Changing a nanobody against a plasmid maintenance antidote protein

The target is a plasmid maintenance system antidote protein from Rhodospirillaceae, or possibly one domain of it: MSIPAGKSSVLVHPGRLLRREMEARGLSATALAGALHVSPERIRGIINGKRPITYDTALRLGRYLGTGPELWAGMQRDYNLLAAQLAHGAQIEREVQPAPRDWDLLEPLAE

The starting binder is a nanobody of 113 residues: DVQLVESGGGLVQPGGSLRLSCAASESIFGIYYLAWYRQGPGEQRELVAVIDFDGGAAYADSVKGRFTISRDNAKNMVYLLMSNLRPEDTAVYYCNRPFRGPWGQGTQVTVSS

Predicted complex (target, then binder):
């Protein structure tokens, strides 16, 4: 068994989990949007991977579904950072060097 | 709190293959992203491969076409099949949830003739 060279892999967007939860509960995008007081287009965008789960949406989902917001916001954060690492990580490693070790013993950077 | 234990490392010749295993102490069914990282001598830990809850996978450019990540939720296992290994693949390999600690002991892969 082999994986074709060069074939693009797709990391599943957090909206896939939302779609699975909706399917398990028999919720349409329109019904969920109504319950959350958001547009159906927002929900459709999320479940089709076209829109991020924003903090506002995570709070609404967390309350309605009883999960708390951290499930949704955390997964979106992890997805964004993983996607960025995969797309740009090698370039960043070439371009940005870690600070010198003796600099780590200096004053903390400004916030 | 899930513990992840890596195994399957070893000494292998260039061009060879090796399968790493990662055993979870608890069900991984609800864990959305699981990943393999590696750290070579004097280097920072780098992401090698990631797999989502639905089997979708993504890879660092340096390993695309040579490495395959997979997960078996029923057995609570994550795997990394490595083929066409090169000396630069020499590293300690770690399995973890992205951006989470703590790291396990890892498993050493050494590619040398």
């Amino acid at each position: 068994m082999s994986i074709p060279a060069g074939k693009s892999s797709v990391l599943v967007h957090p909206g896939r989990l939302l779609r699975r939860e909706m399917e398990a509960r028999g919720l349409s995008a329109t019904a969920l949007a109504g319950a959350l007081h958001v547009s159906p287009e927002r929900i459709r965008g999320i479940i089709n991977g076209k829109r991020p789960i924003t903090y506002d949406t995570a709070l609404r989902l967390g309350r309605y579904l009883g999960t708390g917001p951290e499930l949704w916001a955390g997964m979106q954060r992890d997805y964004n950072l993983l996607a960025a690492q995969l797309a740009h990580g090698a370039q960043i490693e070439r371009e940005v060097q870690p600070a010198p070790r003796d600099w780590d013993l200096l004053e903390p950077l400004a916030e | 709190d899930v513990q992840l234990v890596e195994s399957g490392g070893g000494l292998v010749q260039p061009g060879g293959s090796l399968r790493l295993s990662c055993a979870a102490s608890e069900s991984i069914f609800g864990i959305y992203y699981l990943a393999w990282y590696r750290q070579g001598p004097g280097e920072q830990r780098e992401l090698v491969a990631v797999i989502d809850f639905d089997g979708g996978a993504a890879y660092a450019d340096s390993v695309k076409g040579r490495f395959t990540i997979s997960r078996d939720n029923a057995k609570n296992m994550v795997y990394l099949l490595m083929s066409n290994l090169r000396p630069e693949d020499t590293a300690v390999y770690y399995c973890n949830r992205p951006f989470r600690g703590p790291w396990g002991q890892g498993t050493q892969v050494t590619v040398s003739s």

The site combines a target loop, S9 to H13, with helical surfaces carrying R16, L17 and R20 and the stretch from L71 to L86. The binder meets it with all three CDR loops and some framework. Numbering runs sequentially along each chain and follows no antibody scheme. All structures and outcomes here are computed, and none has been tested by experiment.

Trial 1 makes F53W and G55D in CDR2. Bottom line on the pair: improved predicted binding. Binder F53 lies against target R16, L17 and R20, and the larger tryptophan keeps L17 and R20. G55 has no steady contact, while D55 grazes target K7. A broader ring and an acid near a lysine are both plausible benefits, but the trial cannot separate them. Both changes carry forward.

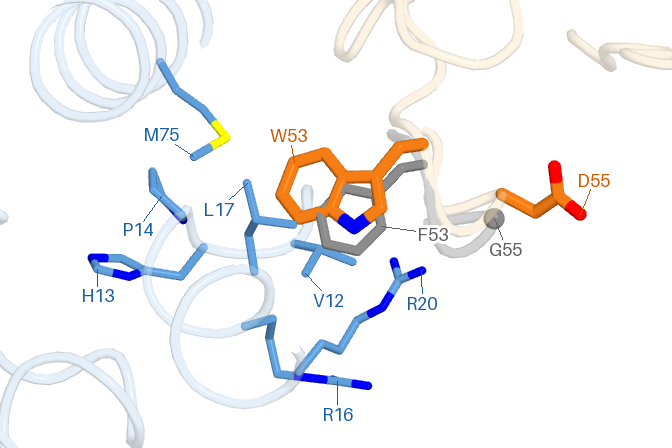
F53W and G55D near target R16, L17 and R20, with old side chains in gray, new ones in orange and target residues in blue. Here and below, any dashes link polar atoms that lie close in one sampled model; some don't hold up in repeat predictions, and the text doesn't count them.

Trial 2 makes G56P in CDR2. After this change, the binder is expected to show a large loss in affinity relative to the best design so far. G56 only brushes target K7, V10 and L11, yet with proline there is no reliable bound structure. The loop may need a backbone shape that glycine allows and proline forbids. G56 stays.

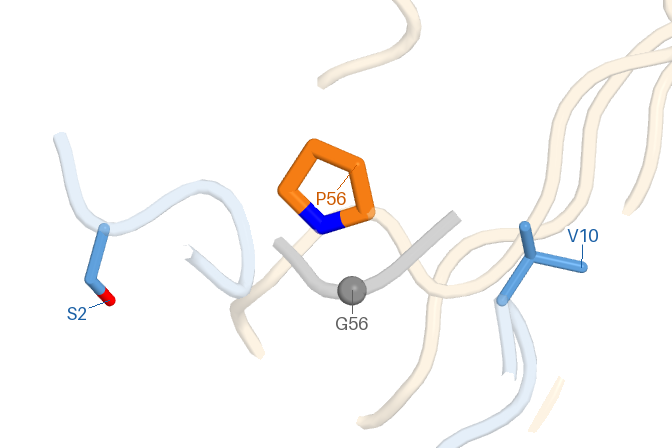
G56P with target S2 and V10.

Trial 3 makes A58T in CDR2 and R100S in CDR3. Benchmarked against the best design so far, the variant ranks far lower for predicted binding. A58 rests on target L11, and R100 forms a salt bridge with target D78, though it also sits near the like charge of R77. The variant cannot be placed with confidence. Either the added polar bulk at 58 or the missing charge at 100 could be responsible, and neither change is kept.

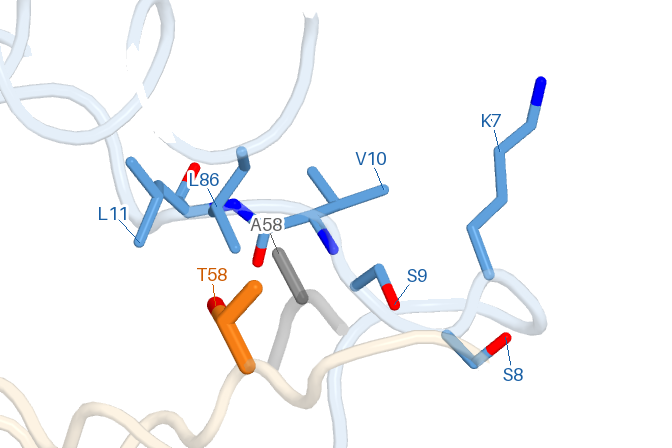
A58T beside the target loop from K7 to L11, and L86.

Trial 4 makes D52N and Y59F in CDR2. Here the pair lowers predicted binding. N52 keeps the aspartate's packing and backbone hydrogen bond with target V12 and adds a bond to the backbone of V10. Position 59 stays at the margin, skimming target L86 and now S9 in place of S8, while binder F99 gains contact with target Q85. These contacts do not explain the loss, and both changes are dropped.

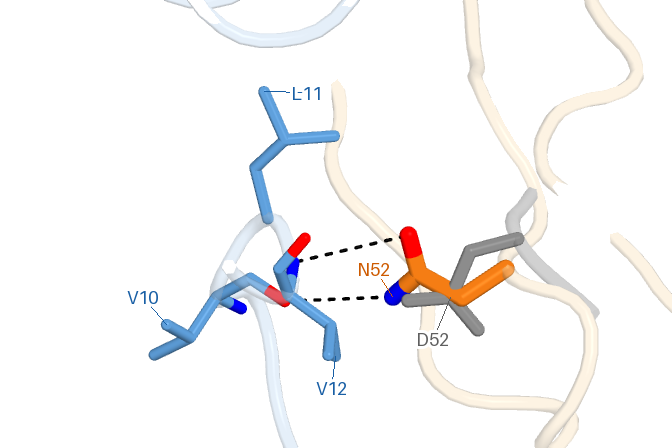
D52N with target V10, L11 and V12.

Trial 5 makes F99L and R100Y in CDR3. The bottom line is poorer predicted binding. F99 covers target D78, L81 and L82, whereas leucine reaches only L81. Y100 hydrogen-bonds to target R77 and removes the repulsion there, but gives up the salt bridge to D78, and the binder shifts on the target. The new bond apparently does not make up for the combined losses, so the pair is set aside.

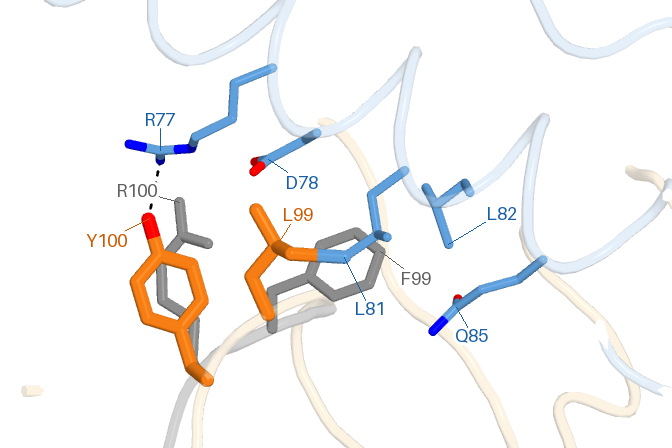
F99L and R100Y with target R77, D78, L81 and L82.

Trial 6 makes V50R and Y59N in CDR2. After these changes, the binder is predicted to lose much of its affinity relative to the best design so far. V50 sits against target L11 and L82, while Y59 has only glancing contacts. No dependable complex emerges. A long, charged side chain between two leucines is the likelier cause, though it is not tested alone. Neither change stays.

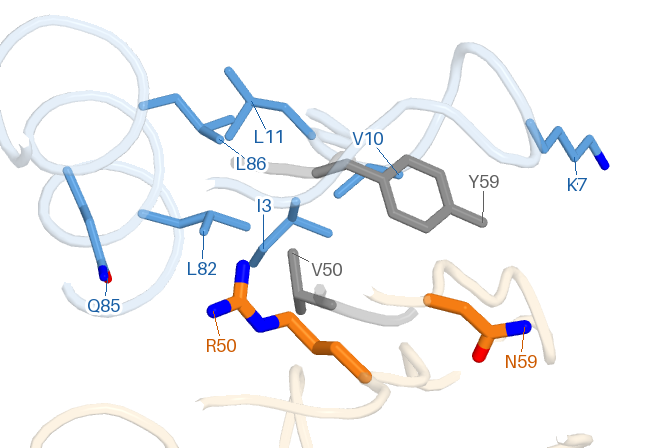
V50R and Y59N with target L11, L82 and L86.

Trial 7 makes F99M. Against the best design so far, the variant ranks lower for predicted binding. Of the phenylalanine's three target partners, D78, L81 and L82, methionine retains only L81. A backbone hydrogen bond between binder A57 and target S8 also disappears. A flexible chain seems a poor substitute for the flat ring, and F99 remains.

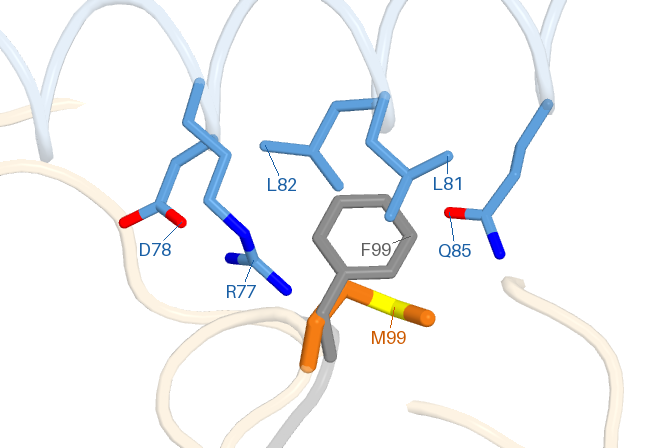
F99M with target D78, L81 and L82.

Trial 8 makes Y33F in CDR1 and V50I in CDR2. Here the two changes sharply lower predicted binding, leaving no trustworthy bound arrangement. Y33 packs against target D78, Y79 and L82 and hydrogen-bonds to the backbone of V12, a bond that phenylalanine has no hydroxyl to make. Isoleucine adds a carbon where V50 already meets target L11 and L82. Either a lost anchor or crowding could account for the result, and both changes are discarded.

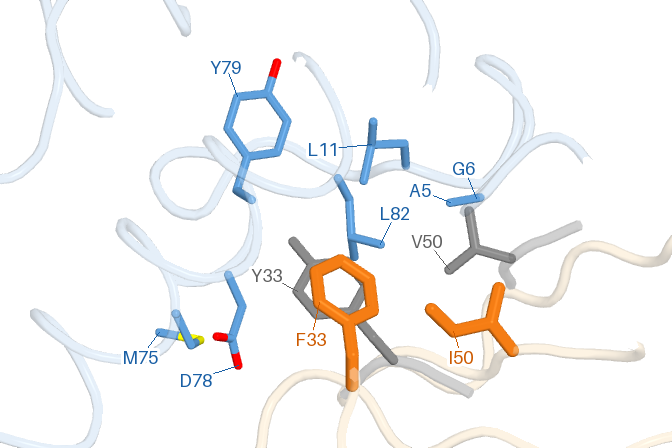
Y33F and V50I with target L11, D78, Y79 and L82.

Trial 9 makes A58S. Bottom line on this change: much poorer predicted binding. Alanine's packing against target L11 gives way to a hydrogen bond with the backbone of S9, and binder F99 loses contact with target D78. Together with the threonine variant, this suggests that the position suits a small nonpolar group, even when a hydroxyl can find a partner. A58 stays.

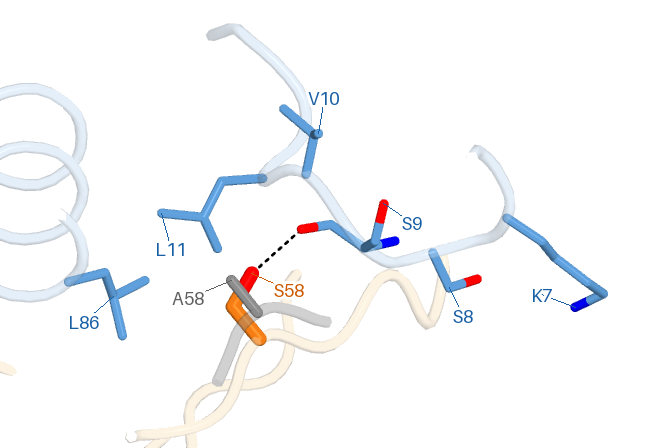
A58S with target S9, L11 and L86.

Trial 10 makes F99L on its own. After it, the binder is expected to lose affinity relative to the best design so far. Leucine touches target R77, D78 and L81 but misses L82, which phenylalanine reaches. The leucine is therefore unfavorable even without the R100Y of trial 5, perhaps because it fits this helix face less well than a ring. It is not kept.

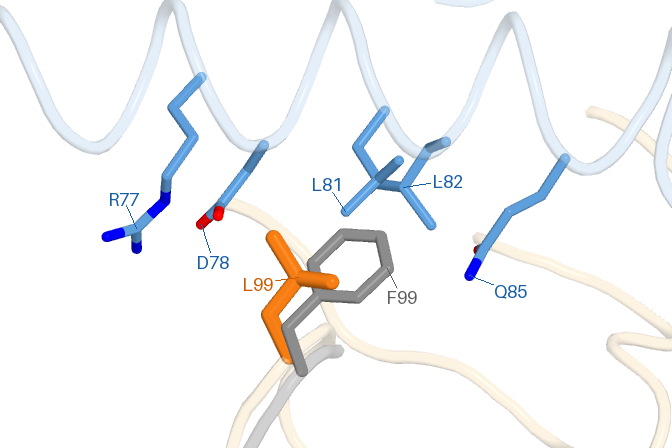
F99L with target R77, D78, L81 and L82.

Trial 11 makes P98A in CDR3. Benchmarked against the best design so far, the variant ranks higher for predicted binding. Proline packs only against target L82. Alanine keeps that contact, adds D78, and hydrogen-bonds through its backbone to R77. Elsewhere, binder Y37 bonds to target Q85, A58 meets L86, and R100 bonds to the backbone of G74, while F99 gives up its packing on D78, L81 and L82. Removing the proline ring probably lets the loop settle differently, with gains that outweigh the loss at F99. P98A carries forward.

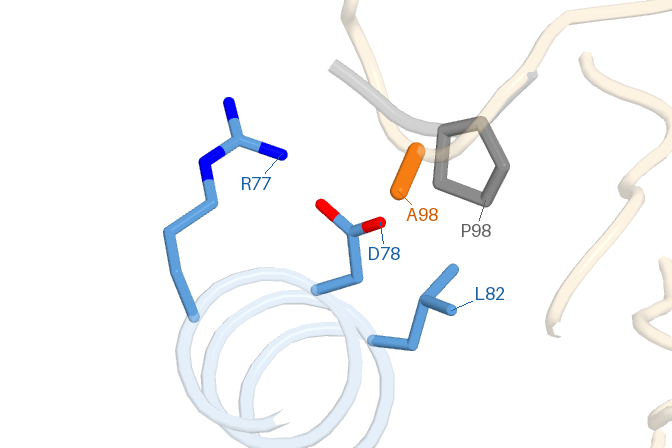
P98A with target R77, D78 and L82.

Trial 12 makes W53S and A57S in CDR2. Here the pair lowers predicted binding. In the best design so far, W53 lies on target V12, L17 and M75, whereas serine only grazes R20. S57 turns alanine's light contacts with the target loop into a backbone hydrogen bond with V10. Uncovering the hydrophobic patch likely costs more than that bond returns, and both changes are dropped.

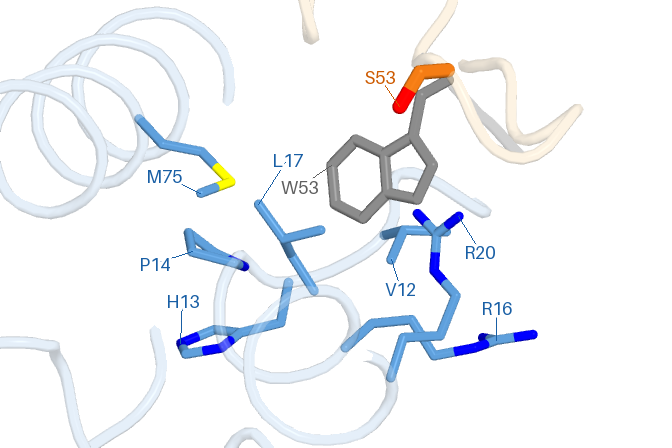
W53S with target V12, L17, R20 and M75.

Trial 13 makes D54E in CDR2 and G101M in CDR3. The bottom line is improved predicted binding. At this stage D54 forms a salt bridge with target R16 alone. Glutamate, one carbon longer, reaches both R16 and R20 and packs against V12, and binder D52 gains contact with target L11. Position 101 has no steady contact before or after, so the contacts point to E54, although an indirect effect of M101 cannot be excluded. Both carry forward.

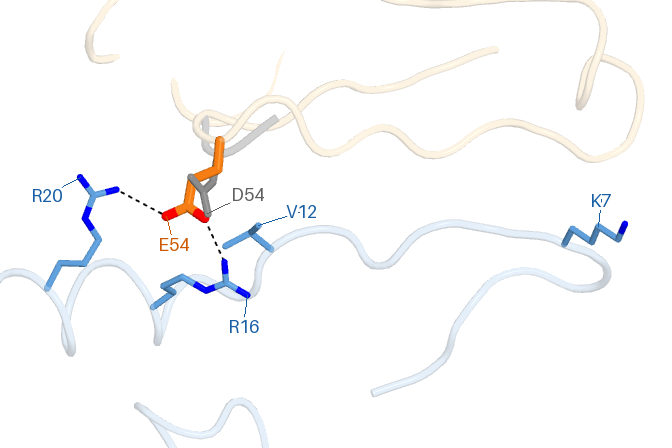
D54E with target V12, R16 and R20.

Trial 14 makes Y59R in CDR2 and F99V in CDR3. After these changes, the binder is predicted to show a large loss in affinity relative to the best design so far. Position 59 just brushes target L86 either way. F99 now only skims target R77, L81 and Q85, and valine skims L81 alone. Binder R100 gains packing on target D78, but the Y37–Q85, D52–L11 and A98–R77 contacts between binder and target all weaken or vanish. These peripheral residues may support their neighbors, though the blame cannot be divided. Neither change is kept.

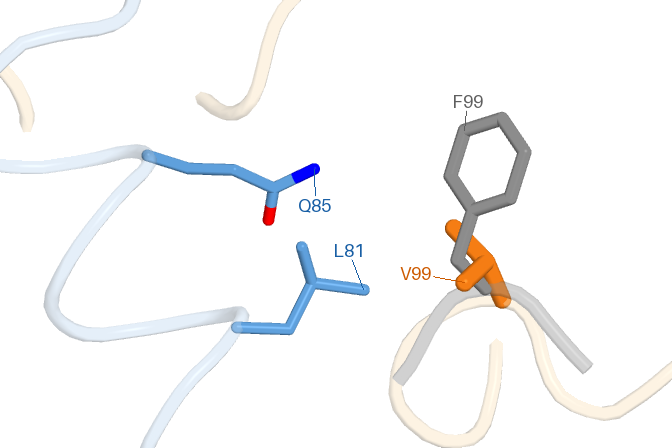
F99V with target L81 and Q85.

Trial 15 makes W53H. Against the best design so far, the variant ranks lower for predicted binding. Like serine, histidine leaves target V12, L17 and M75 and only brushes R20, and binder D52 loses its contact with target L11. A small polar ring seems insufficient for a patch that favors a large hydrophobic one. W53 stays.

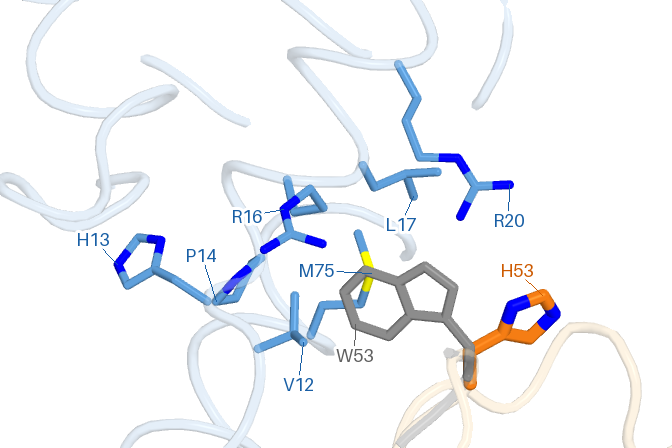
W53H with target V12, L17, R20 and M75.

Trial 16 makes D52I. Here the change greatly lowers predicted binding, and the binder cannot be positioned reliably. D52 packs against target L11 and V12 and hydrogen-bonds to the backbone of V12. Despite those nonpolar neighbors, the position appears to need a compact polar group that can satisfy the backbone, which isoleucine cannot do. D52 stays.

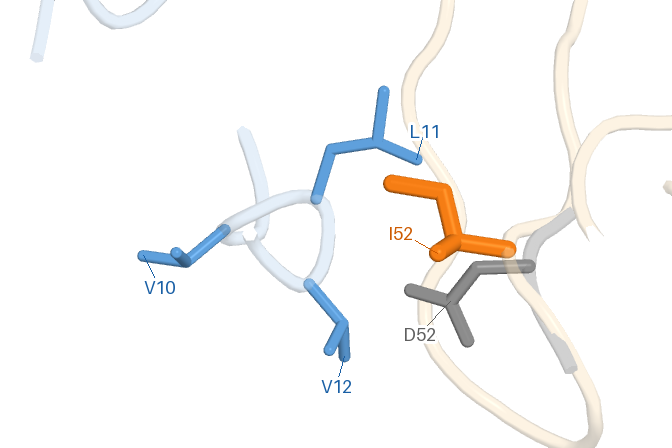
D52I, laid onto the earlier design's pose, with target V10, L11 and V12.

Trial 17 makes A58K in CDR2 and A98R in CDR3. Bottom line on the pair: far poorer predicted binding, with no credible bound structure. A58 rests on target L86, and A98 fits against target D78 and L82 while its backbone bonds to R77. Long, positive side chains probably crowd one or both spots, and R98 would also lie near R77. Both changes are rejected.

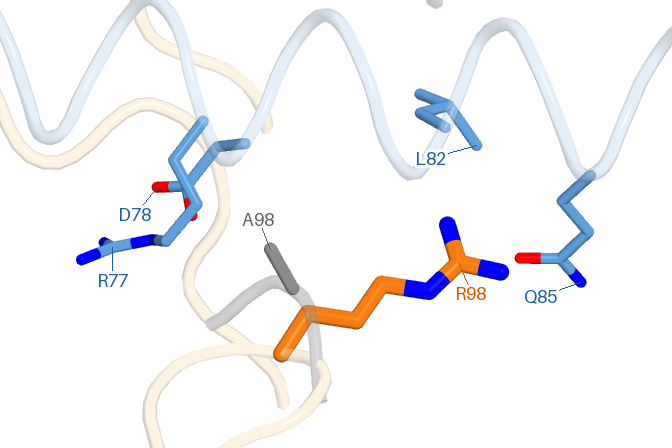
A98R with target R77, D78, L82 and Q85.

The best design overall carries F53W, D54E, G55D, P98A and G101M. It ranks far above the start for predicted binding, and its modelled interface is confident: DVQLVESGGGLVQPGGSLRLSCAASESIFGIYYLAWYRQGPGEQRELVAVIDWEDGAAYADSVKGRFTISRDNAKNMVYLLMSNLRPEDTAVYYCNRAFRMPWGQGTQVTVSS

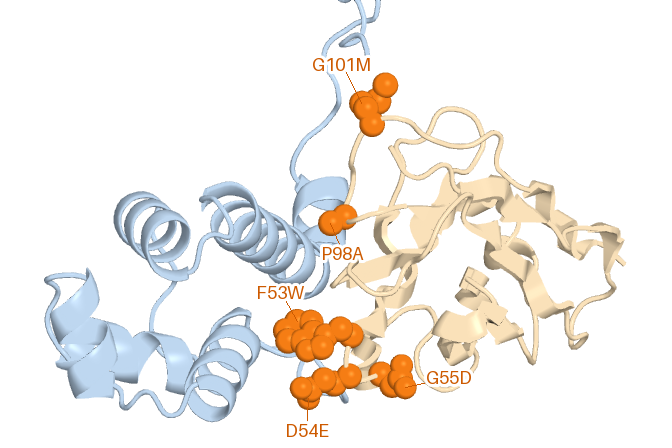
The whole final complex, with the target in pale blue, the binder in pale orange and side chains that differ from the start as orange spheres.

For this target, the predictions favor broad hydrophobic coverage held in place by a few polar contacts. Binder Y32 and a large aromatic at 53 cover the patch around target L17 and M75, while Y33, L47, V50 and A58 meet the surface formed by L11, L82 and L86. Y33 and D52 hydrogen-bond to the backbone of target V12, and Y37 to Q85. A glutamate at 54 reaches target R16 and R20, and R100 pairs with D78.

The predictions also favor alanine at 58 and 98, glycine at 56, and phenylalanine over the aliphatic side chains tried at 99. They disfavor proline at 56 or 98, smaller polar residues at 53, a hydroxyl at 58 and isoleucine at 52. On the evidence of paired changes only, long positive side chains at 50, 58 or 98 and removal of the Y33 hydroxyl are also best avoided. An extra hydrogen bond alone is no assurance of better predicted binding, especially when it comes at the cost of packing.